Researcher: The target is rhamnose mutarotase, from a eukaryote, and the binder is a 66-residue minibinder. Both chains are numbered sequentially.

Target sequence: MAPKRVCQIIRIKPDRLDEYVHLHANAWPGVLETLEQAHFKNYTIHHYAENNLLIAHFTYVGDDWEGDCQKIAENEETRRWWALTDGMQESLVEGATGSGGEKGWWVDLPEVFHFEGSR

Starting binder sequence: SSEEELSEIMEYLEELIDMVEEMIQELMEESGSGSEENRKEVRILIFLINILQTALVEAEREQEEQ

Folding the sequences together gives this model.
């Protein structure tokens, strides 16, 4: 299966940015293990201050995207993590209630270009 | 038994984590949440919850080895 490249955006509450950065500097081991077991690679979050945007991107190298996402969402430590990070963020999805909600939380962006380069 | 002791420790850690998480959320929702004192408290609790979550994962790994 070809790798799936994911790019997502959300807003950060500007008065919570410092806490958000500190939380990630002290990321919980169970959260990181859950991402590893879900086949997420090169998970990076960038911040664009002018629009208070967080831009997450990663490569998914598993073979059951929906099943792996479900395993992430079922992980208790991840749900506790989301309870904190959801409170620091403002969703761009109207009516969203959080990372575990039916409407989603981050907005997925379509890929418009990819160059693999030689390895 | 060591299995029972480990299970009790894990349960206690989960209770502490719940308490600390609630404290962080309350501080983030308070009027004056941008105050220096409020931000210092949140940073301390973020550090503490990392320690508690790390201890819980270590306990879970030890239980799996048994």
């Amino acid at each position: 299966m070809a790798p799936k490249r994911v790019c997502q955006i959300i807003r950060i509450k500007p008065d919570r940015l410092d806490e958000y950065v500190h939380l990630h500097a002290n990321a919980w081991p169970g959260v990181l293990e859950t991402l590893e077991q879900a086949h997420f690679k090169n998970y990076t979050i960038h911040h664009y201050a002018e629009n208070n945007l967080l831009i997450a991107h990663f490569t998914y190298v598993g073979d059951d995207w929906e099943g792996d996402c479900q395993k992430i969402a079922e992980n208790e430590e991840t749900r506790r993590w989301w309870a904190l990070t959801d409170g620091m963020q403002e969703s761009l999805v109207e009516g969203a209630t959080g990372s575990g909600g039916e409407k989603g939380w981050w907005v997925d962006l379509p890929e418009v270009f990819h160059f693999e380069g030689s390895r | 038994s060591s299995e029972e002791e480990l299970s009790e420790i894990m349960e206690y850690l989960e209770e502490l984590i719940d308490m600390v998480e609630e404290m962080i959320q309350e501080l983030m929702e308070e009027s004056g949440s941008g105050s220096e004192e409020n931000r210092k408290e949140v940073r301390i609790l973020i550090f503490l919850i990392n320690i508690l979550q790390t201890a819980l994962v270590e306990a879970e790994r030890e239980q799996e080895e048994q």

Modeller: Everything here, structures and outcomes alike, is computed; no assay has measured whether any of these designs binds.

Researcher: Start with three swaps made together: p.Ile17Thr in helix 1, p.Ser33Asp in the loop and p.Ile49Phe in helix 2. Tell me what they do to affinity for the target.

Modeller: They lower it, by a large predicted margin, so the starting design stays the best design so far. There, binder Ile17 lies against target Arg80, Ser33 hydrogen-bonds to target Arg16, and Ile49 covers target Trp28. With the swaps, the model no longer places the binder reliably, so the new contacts can't be read. One possible reason is that Thr17 offers less greasy surface than isoleucine, but the three changes can't be separated.

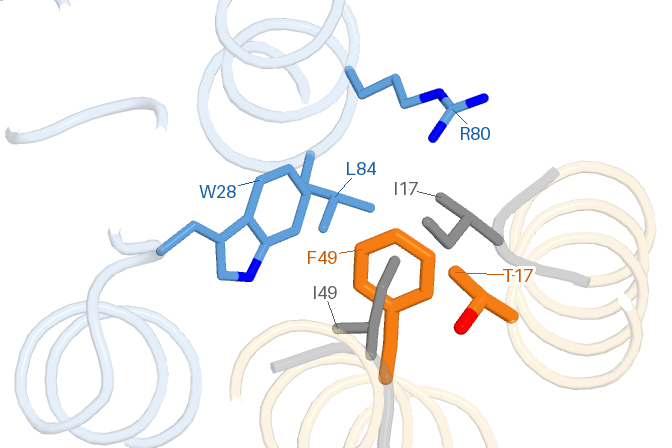
Close-up of p.Ile17Thr and p.Ile49Phe near target Trp28, Arg80 and Leu84, with the old side chains in gray, the new ones in orange and the target's residues in blue. Each close-up shows one of several predicted models, with close polar atoms joined by dashes; a bond that most other predictions lack is treated as absent in the text.

Researcher: I would appreciate it if you could let me know whether p.Asp18Leu and p.Glu21Phe in helix 1, together with p.Arg39Lys in helix 2, tend to improve or spoil binding to the target.

Modeller: They tend to spoil it, according to the prediction, and the starting design still stands. Its Asp18 forms a salt bridge with target Arg80, Glu21 rests on the same arginine, and Arg39 lies along target Glu19. The variant's own placement is again too uncertain to read. Losing two acids beside a positively charged target residue may contribute, though the trio doesn't show which swap matters.

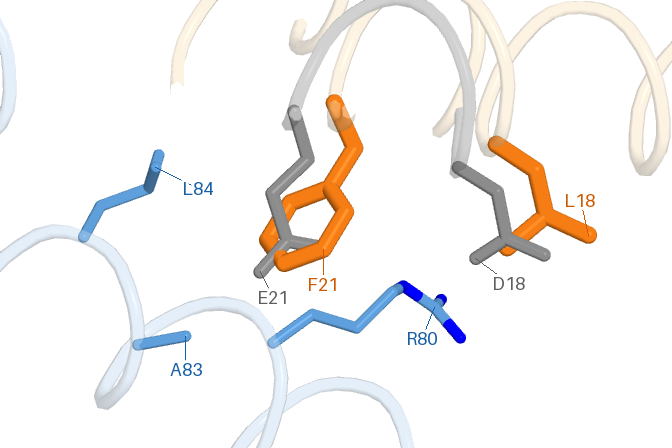
Close-up of p.Asp18Leu and p.Glu21Phe near target Arg80, Ala83 and Leu84.

Researcher: Now a single swap, p.Val57Trp, in helix 2. Is it something I'd regret ordering, binding-wise?

Modeller: No, it is predicted to improve binding, and by a lot. Val57 touches only target Pro29. Trp57 keeps that proline, reaches target Gly30 and Glu33 as well, and hydrogen-bonds to Glu33. Elsewhere, Ile49 gains target Leu84, while Ser33 loses its hydrogen bond to target Arg16 and Asn50 loses one to the backbone of target Ala27. The likely reason for the gain is tryptophan's larger aromatic surface, which also brings a polar group that valine lacks. Trp57 is carried forward in the new best design so far.

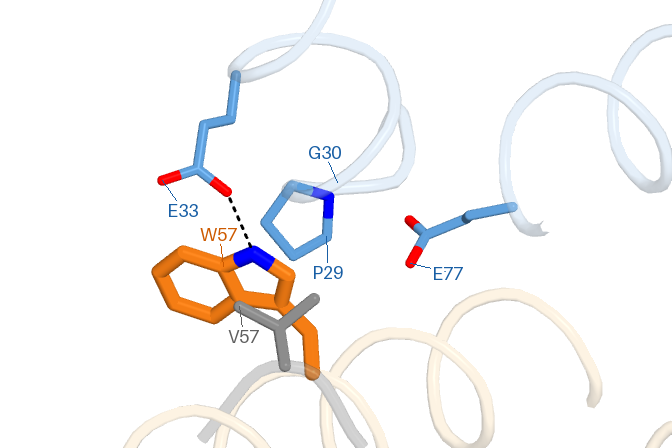
Close-up of p.Val57Trp near target Pro29, Gly30, Glu33 and Glu77.

Researcher: On that background, take p.Arg39Lys alone, in helix 2. Sort it into one of three bins: stronger binder, weaker binder, or no change.

Modeller: No change, as far as the prediction can tell, so Arg39 stays. Arg39 lies against target Glu19; Lys39 does too, and also meets target Asp15. Meanwhile binder Arg43 loses a salt bridge with target Asp18. Both side chains are positive and face acidic residues, which probably explains why they are interchangeable here.

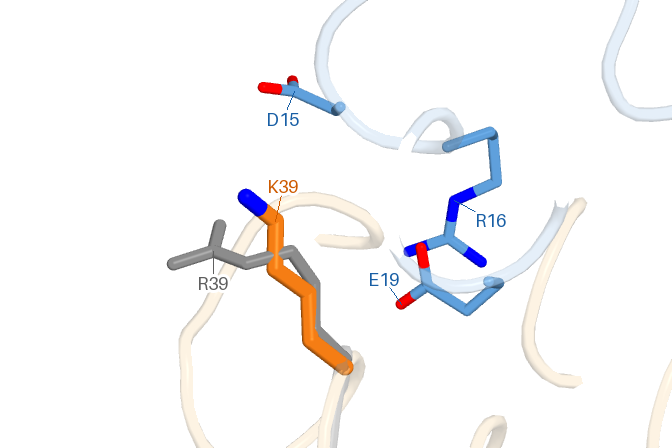
Close-up of p.Arg39Lys near target Asp15, Arg16 and Glu19.

Researcher: Next, p.Glu14Arg and p.Glu21Leu in helix 1, with p.Phe47Tyr in helix 2. Tell me what they do to affinity for the target.

Modeller: They raise it, by a plain predicted step. Glu21 holds a salt bridge with target Arg80; Leu21 gives that up but lies against Arg80, Ala83 and Leu84. Position 14 has only a marginal contact with Arg80 before and after, and position 47 is similarly marginal at target His22. Ile49 loses its contact with Leu84. Leucine's greasy side chain probably suits Ala83 and Leu84, but the three swaps arrive together and none can claim the gain. All three join Trp57 in the best design so far.

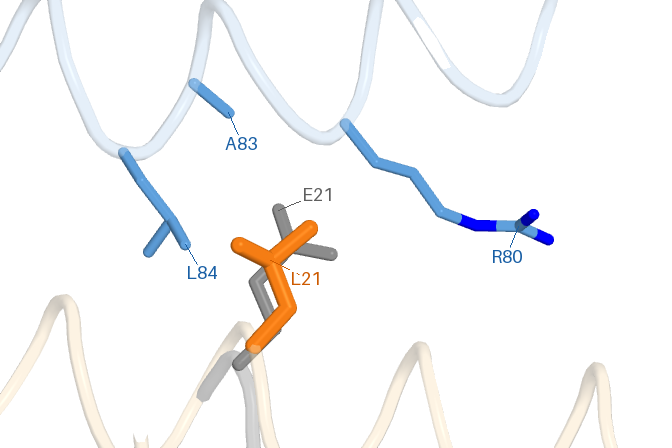
Close-up of p.Glu21Leu near target Arg80, Ala83 and Leu84.

Researcher: I would appreciate it if you could let me know whether p.Gly34Ala in the loop, with p.Arg39Glu and p.Asn50Phe in helix 2, tends to improve or spoil binding to the target.

Modeller: It seems to do neither in the prediction, and none of the three is kept. Residue 34 has no lasting contact with the target in either form, and residue 39 has only slight ones. Asn50 hydrogen-bonds to the backbone of target Asn26 and touches Asn26 and Trp28. Phe50 loses the hydrogen bond but covers Asn26, Ala27 and Trp28, and Tyr47 picks up Asn26. Added aromatic surface may offset the lost polar contact, although opposing effects among the three swaps could also cancel.

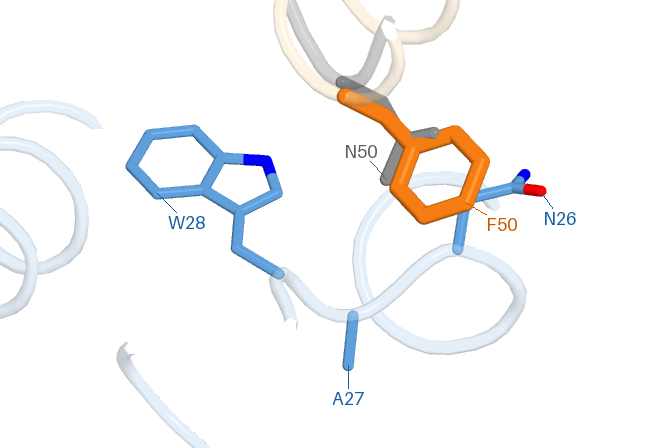
Close-up of p.Asn50Phe near target Asn26, Ala27 and Trp28.

Researcher: One swap now, p.Glu60Lys, towards the end of helix 2. Is it something I'd regret ordering, binding-wise?

Modeller: Not really; predicted binding is unchanged, and Glu60 stays. Neither the glutamate nor the lysine holds a lasting contact with the target on this background. That fits the flat result: reversing a charge matters little if it meets no partner.

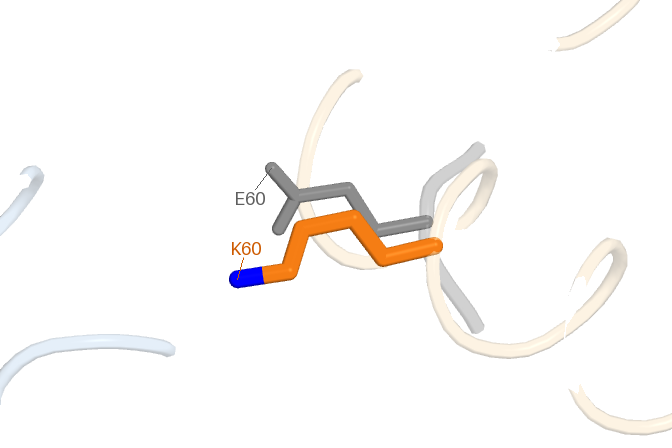
Close-up of p.Glu60Lys, with no target residue close enough to be drawn.

Researcher: Then p.Asn38Phe, p.Ile49Glu and p.Thr54Phe, all in helix 2. Sort them into one of three bins: stronger binder, weaker binder, or no change.

Modeller: Weaker binder, by a large predicted margin, so the best design so far doesn't move. Asn38 hydrogen-bonds to target Arg16, and Phe38 has no lasting contact at all. Glu49 still lies on target Trp28, as Ile49 does, and Phe54 still meets target Pro29, as Thr54 does. A charged side chain is probably a poor match for tryptophan's greasy face, but the loss at position 38 could matter just as much.

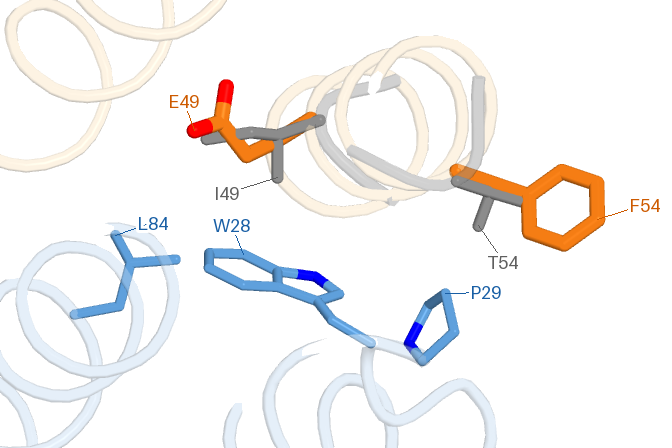
Close-up of p.Ile49Glu and p.Thr54Phe near target Trp28, Pro29 and Leu84.

Researcher: Staying in helix 2, consider p.Arg43His, p.Ile49Val and p.Arg61Phe together. Tell me what they do to affinity for the target.

Modeller: They lower it in the prediction, and the best design so far is unchanged. His43 keeps Arg43's contact with target His22 and adds a hydrogen bond. Val49 stays on target Trp28 with a smaller side chain. Phe61 loses Arg61's salt bridge with target Glu33, and Trp57 loses its own contacts with Glu33, including the hydrogen bond. Leu21 also lets go of target Ala83. The weakened grip around Glu33 is a plausible reason, but the combination doesn't prove it.

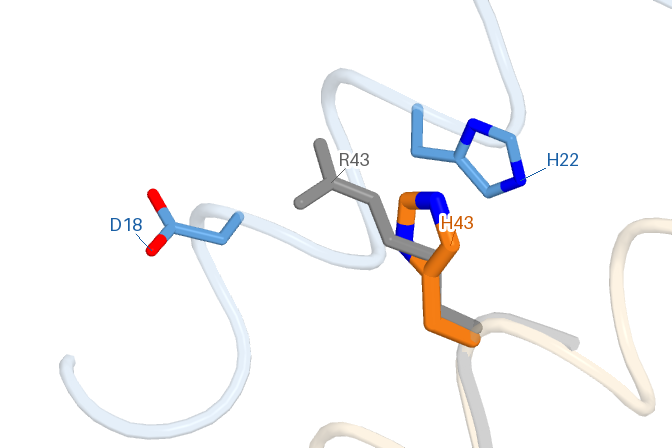
Close-up of p.Arg43His near target Asp18 and His22.

Researcher: I would appreciate it if you could let me know whether p.Met28Asn in helix 1, with p.Ile46Asn and p.Asn50Leu in helix 2, tends to improve or spoil binding to the target.

Modeller: It tends to spoil it, by prediction, so all three original residues stay. Met28 touches target Arg16 and Met88; Asn28 keeps only Arg16. Ile46 sits against target Glu19, His22 and Leu23, where Asn46 makes only weak contacts. Leu50 still covers Asn26 and Trp28 but loses the hydrogen bond to the backbone of Asn26. Putting polar asparagine where two greasy side chains had been is the likeliest problem, with each swap's share unknown.

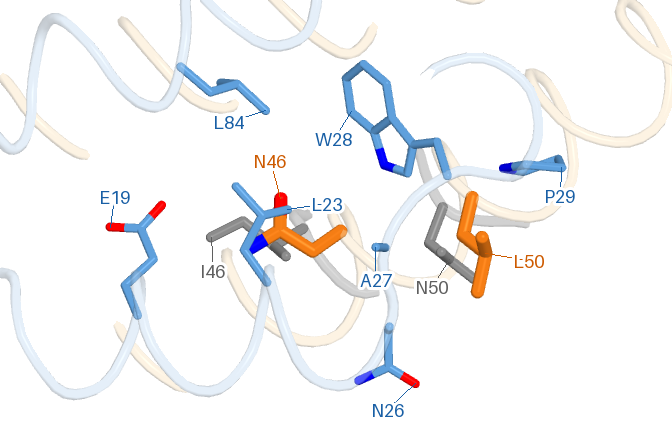
Close-up of p.Asn50Leu and p.Ile46Asn near target Glu19, Leu23, Asn26, Ala27, Trp28, Pro29 and Leu84.

Researcher: What about p.Gln25Met in helix 1, with p.Arg43Val and p.Gln53Ser in helix 2? Is that set something I'd regret ordering, binding-wise?

Modeller: Not really; binding is predicted to be unchanged, and the set is not adopted. Met25 makes a firmer contact with target Ala83 than Gln25 does. Val43 still touches target His22. Ser53 keeps target Trp28 but gives up Glu77. Around them, Met28 gains Leu84 and Tyr47 gains His22 with a hydrogen bond, while Ile17 loses Arg80 and Asn50 loses Trp28. These gains and losses may simply balance.

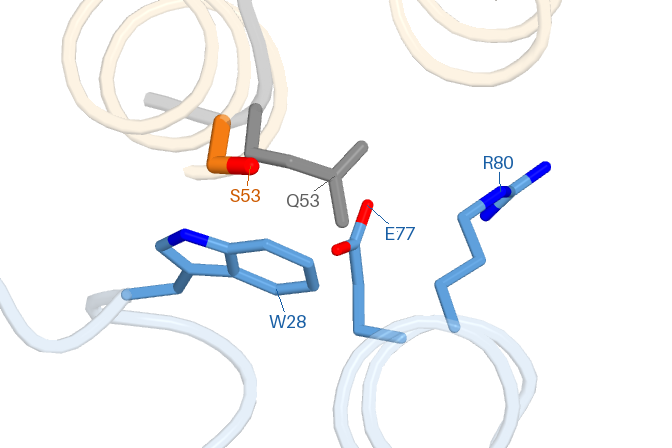
Close-up of p.Gln53Ser near target Trp28, Glu77 and Arg80.

Researcher: Take p.Arg61Met by itself, near the end of helix 2. Sort it into one of three bins: stronger binder, weaker binder, or no change.

Modeller: No change predicted, and Arg61 stays. Its salt bridge with target Glu33 disappears, Met61 finds no lasting contact, and Trp57 loses its contacts with Glu33 too. Binder Glu60 also ends up near target Glu77, a pairing of like charges. The contacts alone would suggest a loss, so they don't explain the flat result. It does suggest that this salt bridge is worth little here.

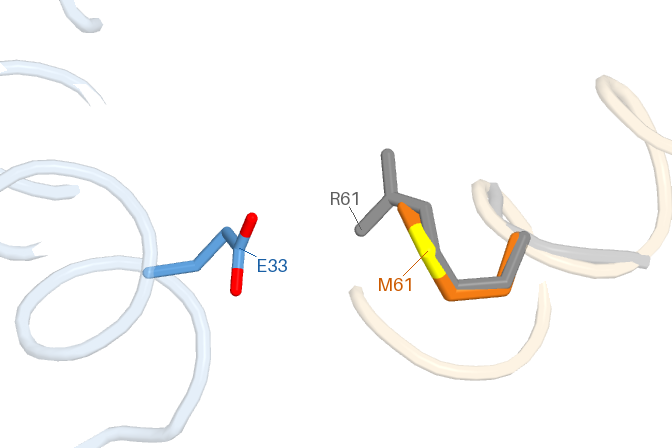
Close-up of p.Arg61Met near target Glu33.

Researcher: Now p.Arg39Leu, p.Asn50Asp and p.Trp57Val, again in helix 2. Tell me what they do to affinity for the target.

Modeller: They lower it, with a large predicted loss, so Trp57 and its neighbours stay. Val57 has no lasting contact, whereas Trp57 touches target Pro29 and Glu33 and hydrogen-bonds to Glu33. Asp50 swaps the hydrogen bond to the backbone of Asn26 for one to His22 and leaves Trp28. Leu39 lies on Asp15 and Arg16. Losing tryptophan's broad surface is a likely contributor, since the single swap to tryptophan gave a large predicted gain; the other two may add to the damage.

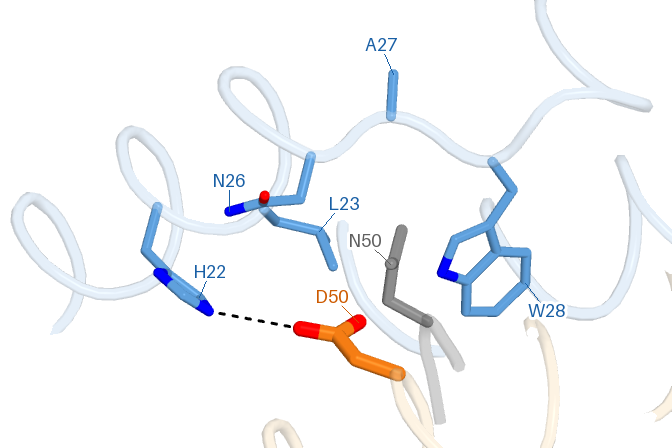
Close-up of p.Asn50Asp near target His22, Leu23, Asn26, Ala27 and Trp28.

Researcher: I would appreciate it if you could let me know whether p.Met28Ser in helix 1, p.Gly34Leu in the loop and p.Tyr47Ser in helix 2 tend to improve or spoil binding to the target.

Modeller: They tend to spoil it in the prediction, and none is kept. Ser28 hydrogen-bonds to target Arg16 but loses Met28's contact with Met88. Leu34 gains a contact with Arg16, and Ser47 gains a hydrogen bond to His22. New polar contacts don't rescue the variant, perhaps because serine is too small to replace methionine's greasy surface.

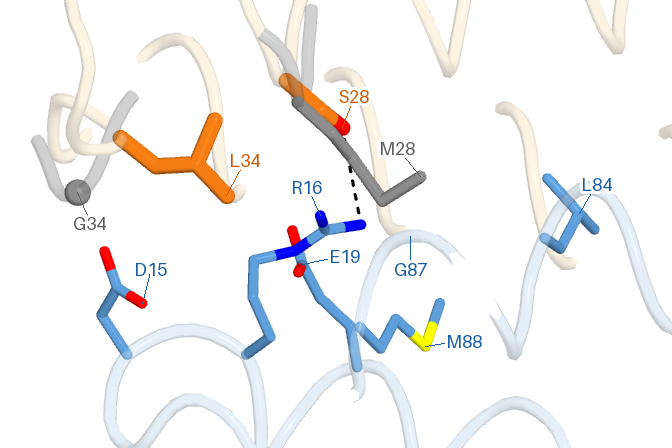
Close-up of p.Met28Ser and p.Gly34Leu near target Asp15, Arg16, Glu19, Leu84, Gly87 and Met88.

Researcher: A lone swap in helix 2: p.Ile51Asn. Is it something I'd regret ordering, binding-wise?

Modeller: Not really; predicted binding is unchanged, and Ile51 remains. Neither side chain has a lasting contact with the target, which probably explains the result. There are small shifts nearby: Arg43 gains Glu19, Ile49 gains Leu84, and Asn50 trades its hydrogen bond to the backbone of Asn26 for one to Trp28.

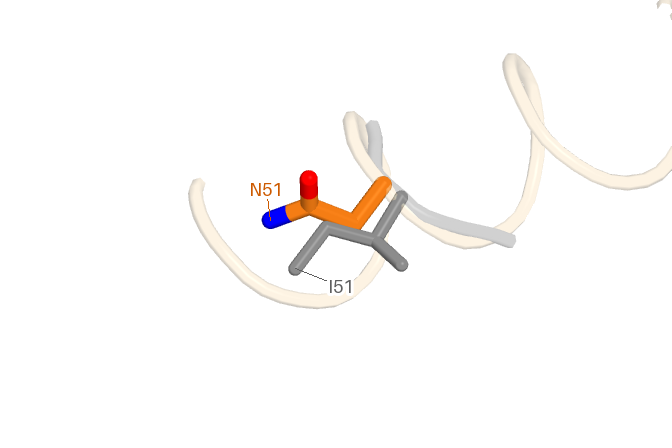
Close-up of p.Ile51Asn, with no target residue close enough to be drawn.

Researcher: Next, p.Ile17Met and p.Gln25Arg in helix 1, with p.Tyr47Ile in helix 2. Sort them into one of three bins: stronger binder, weaker binder, or no change.

Modeller: Weaker binder, by prediction, so the best design so far holds. Met17 still lies on target Arg80, and Ile47 is as marginal at His22 as Tyr47. Arg25 loses the slight contact Gln25 has with Ala83. Asp18 also loses its salt bridge with Arg80, and Arg14 comes close to that same arginine. Extra positive charge near Arg80 may be unhelpful, though the swaps can't be told apart.

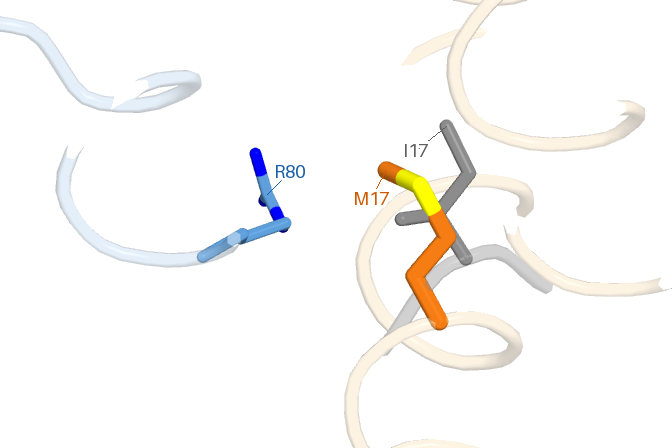
Close-up of p.Ile17Met near target Arg80.

Researcher: And p.Ile46Leu, p.Gln53Glu and p.Glu60Lys, all in helix 2? Tell me what they do to affinity for the target.

Modeller: They raise it, by a plain predicted step, and all three are carried forward. Leu46 keeps target Glu19 and His22 but drops Leu23. Glu53 stays on Trp28 and forms a salt bridge with Arg80, despite sitting near the like-charged Glu77. Lys60 now forms salt bridges with Glu76 and Glu77. Asp18 loses its salt bridge with Arg80, and Trp57 gains Gly30. The new charge pairs are a reasonable explanation, but no single swap is isolated as the cause.

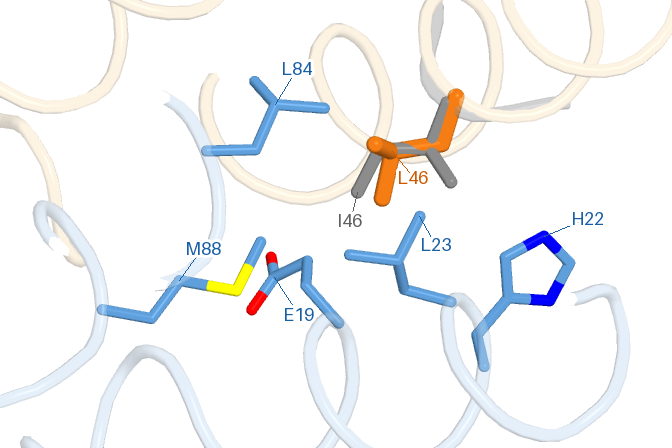
Close-up of p.Ile46Leu near target Glu19, His22, Leu23, Leu84 and Met88.

Researcher: Which design finishes as the best, then?

Modeller: This last one, predicted to bind far better than the starting design. It carries p.Glu14Arg, p.Glu21Leu, p.Ile46Leu, p.Phe47Tyr, p.Gln53Glu, p.Val57Trp and p.Glu60Lys.

Final binder sequence: SSEEELSEIMEYLRELIDMVLEMIQELMEESGSGSEENRKEVRILLYLINILETALWEAKREQEEQ

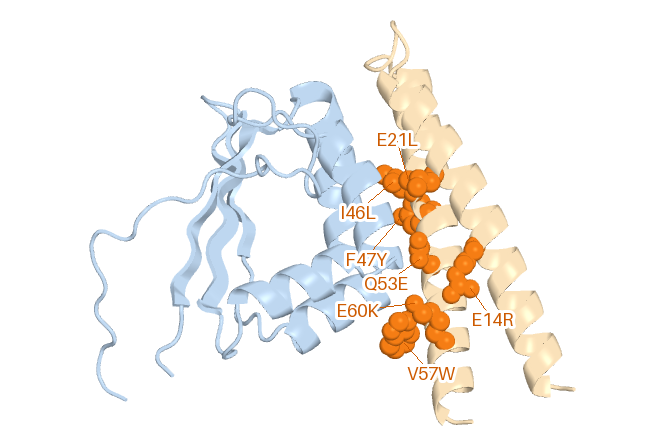
The whole final complex, with the target in pale blue, the binder in pale orange and the side chains that differ from the start shown as orange spheres.

Researcher: So what does this target want from a binder?

Modeller: The predictions favor a large aromatic at position 57, above all. Tryptophan there covers target Pro29, Gly30 and Glu33, and it has the clearest support because it was tested alone.

Greasy side chains are favored at 17, 21, 28, 46 and 49, facing a patch that includes Trp28, Leu84, Met88 and the flank of Arg80. Polar replacements at 17, 28, 46 and 49 appear only in weaker variants, but always with other swaps. Greasiness alone isn't enough either: Phe21, Met17 and Val49 also sit in weaker sets.

Charge should match its surroundings. Glu53 beside Arg80 and Lys60 beside Glu76 and Glu77 fit the final design, though Lys60 alone changes nothing on an earlier background. Position 39 tolerates lysine, and even glutamate within a neutral set, so its charge looks less critical. The Arg61 salt bridge looks dispensable.

Asn50 is best left alone: phenylalanine is tolerated within a neutral set, while leucine and aspartate appear in weaker ones. What to avoid is shrinking Trp57, putting polar groups into the greasy patch, or counting on a new hydrogen bond to make up for lost surface.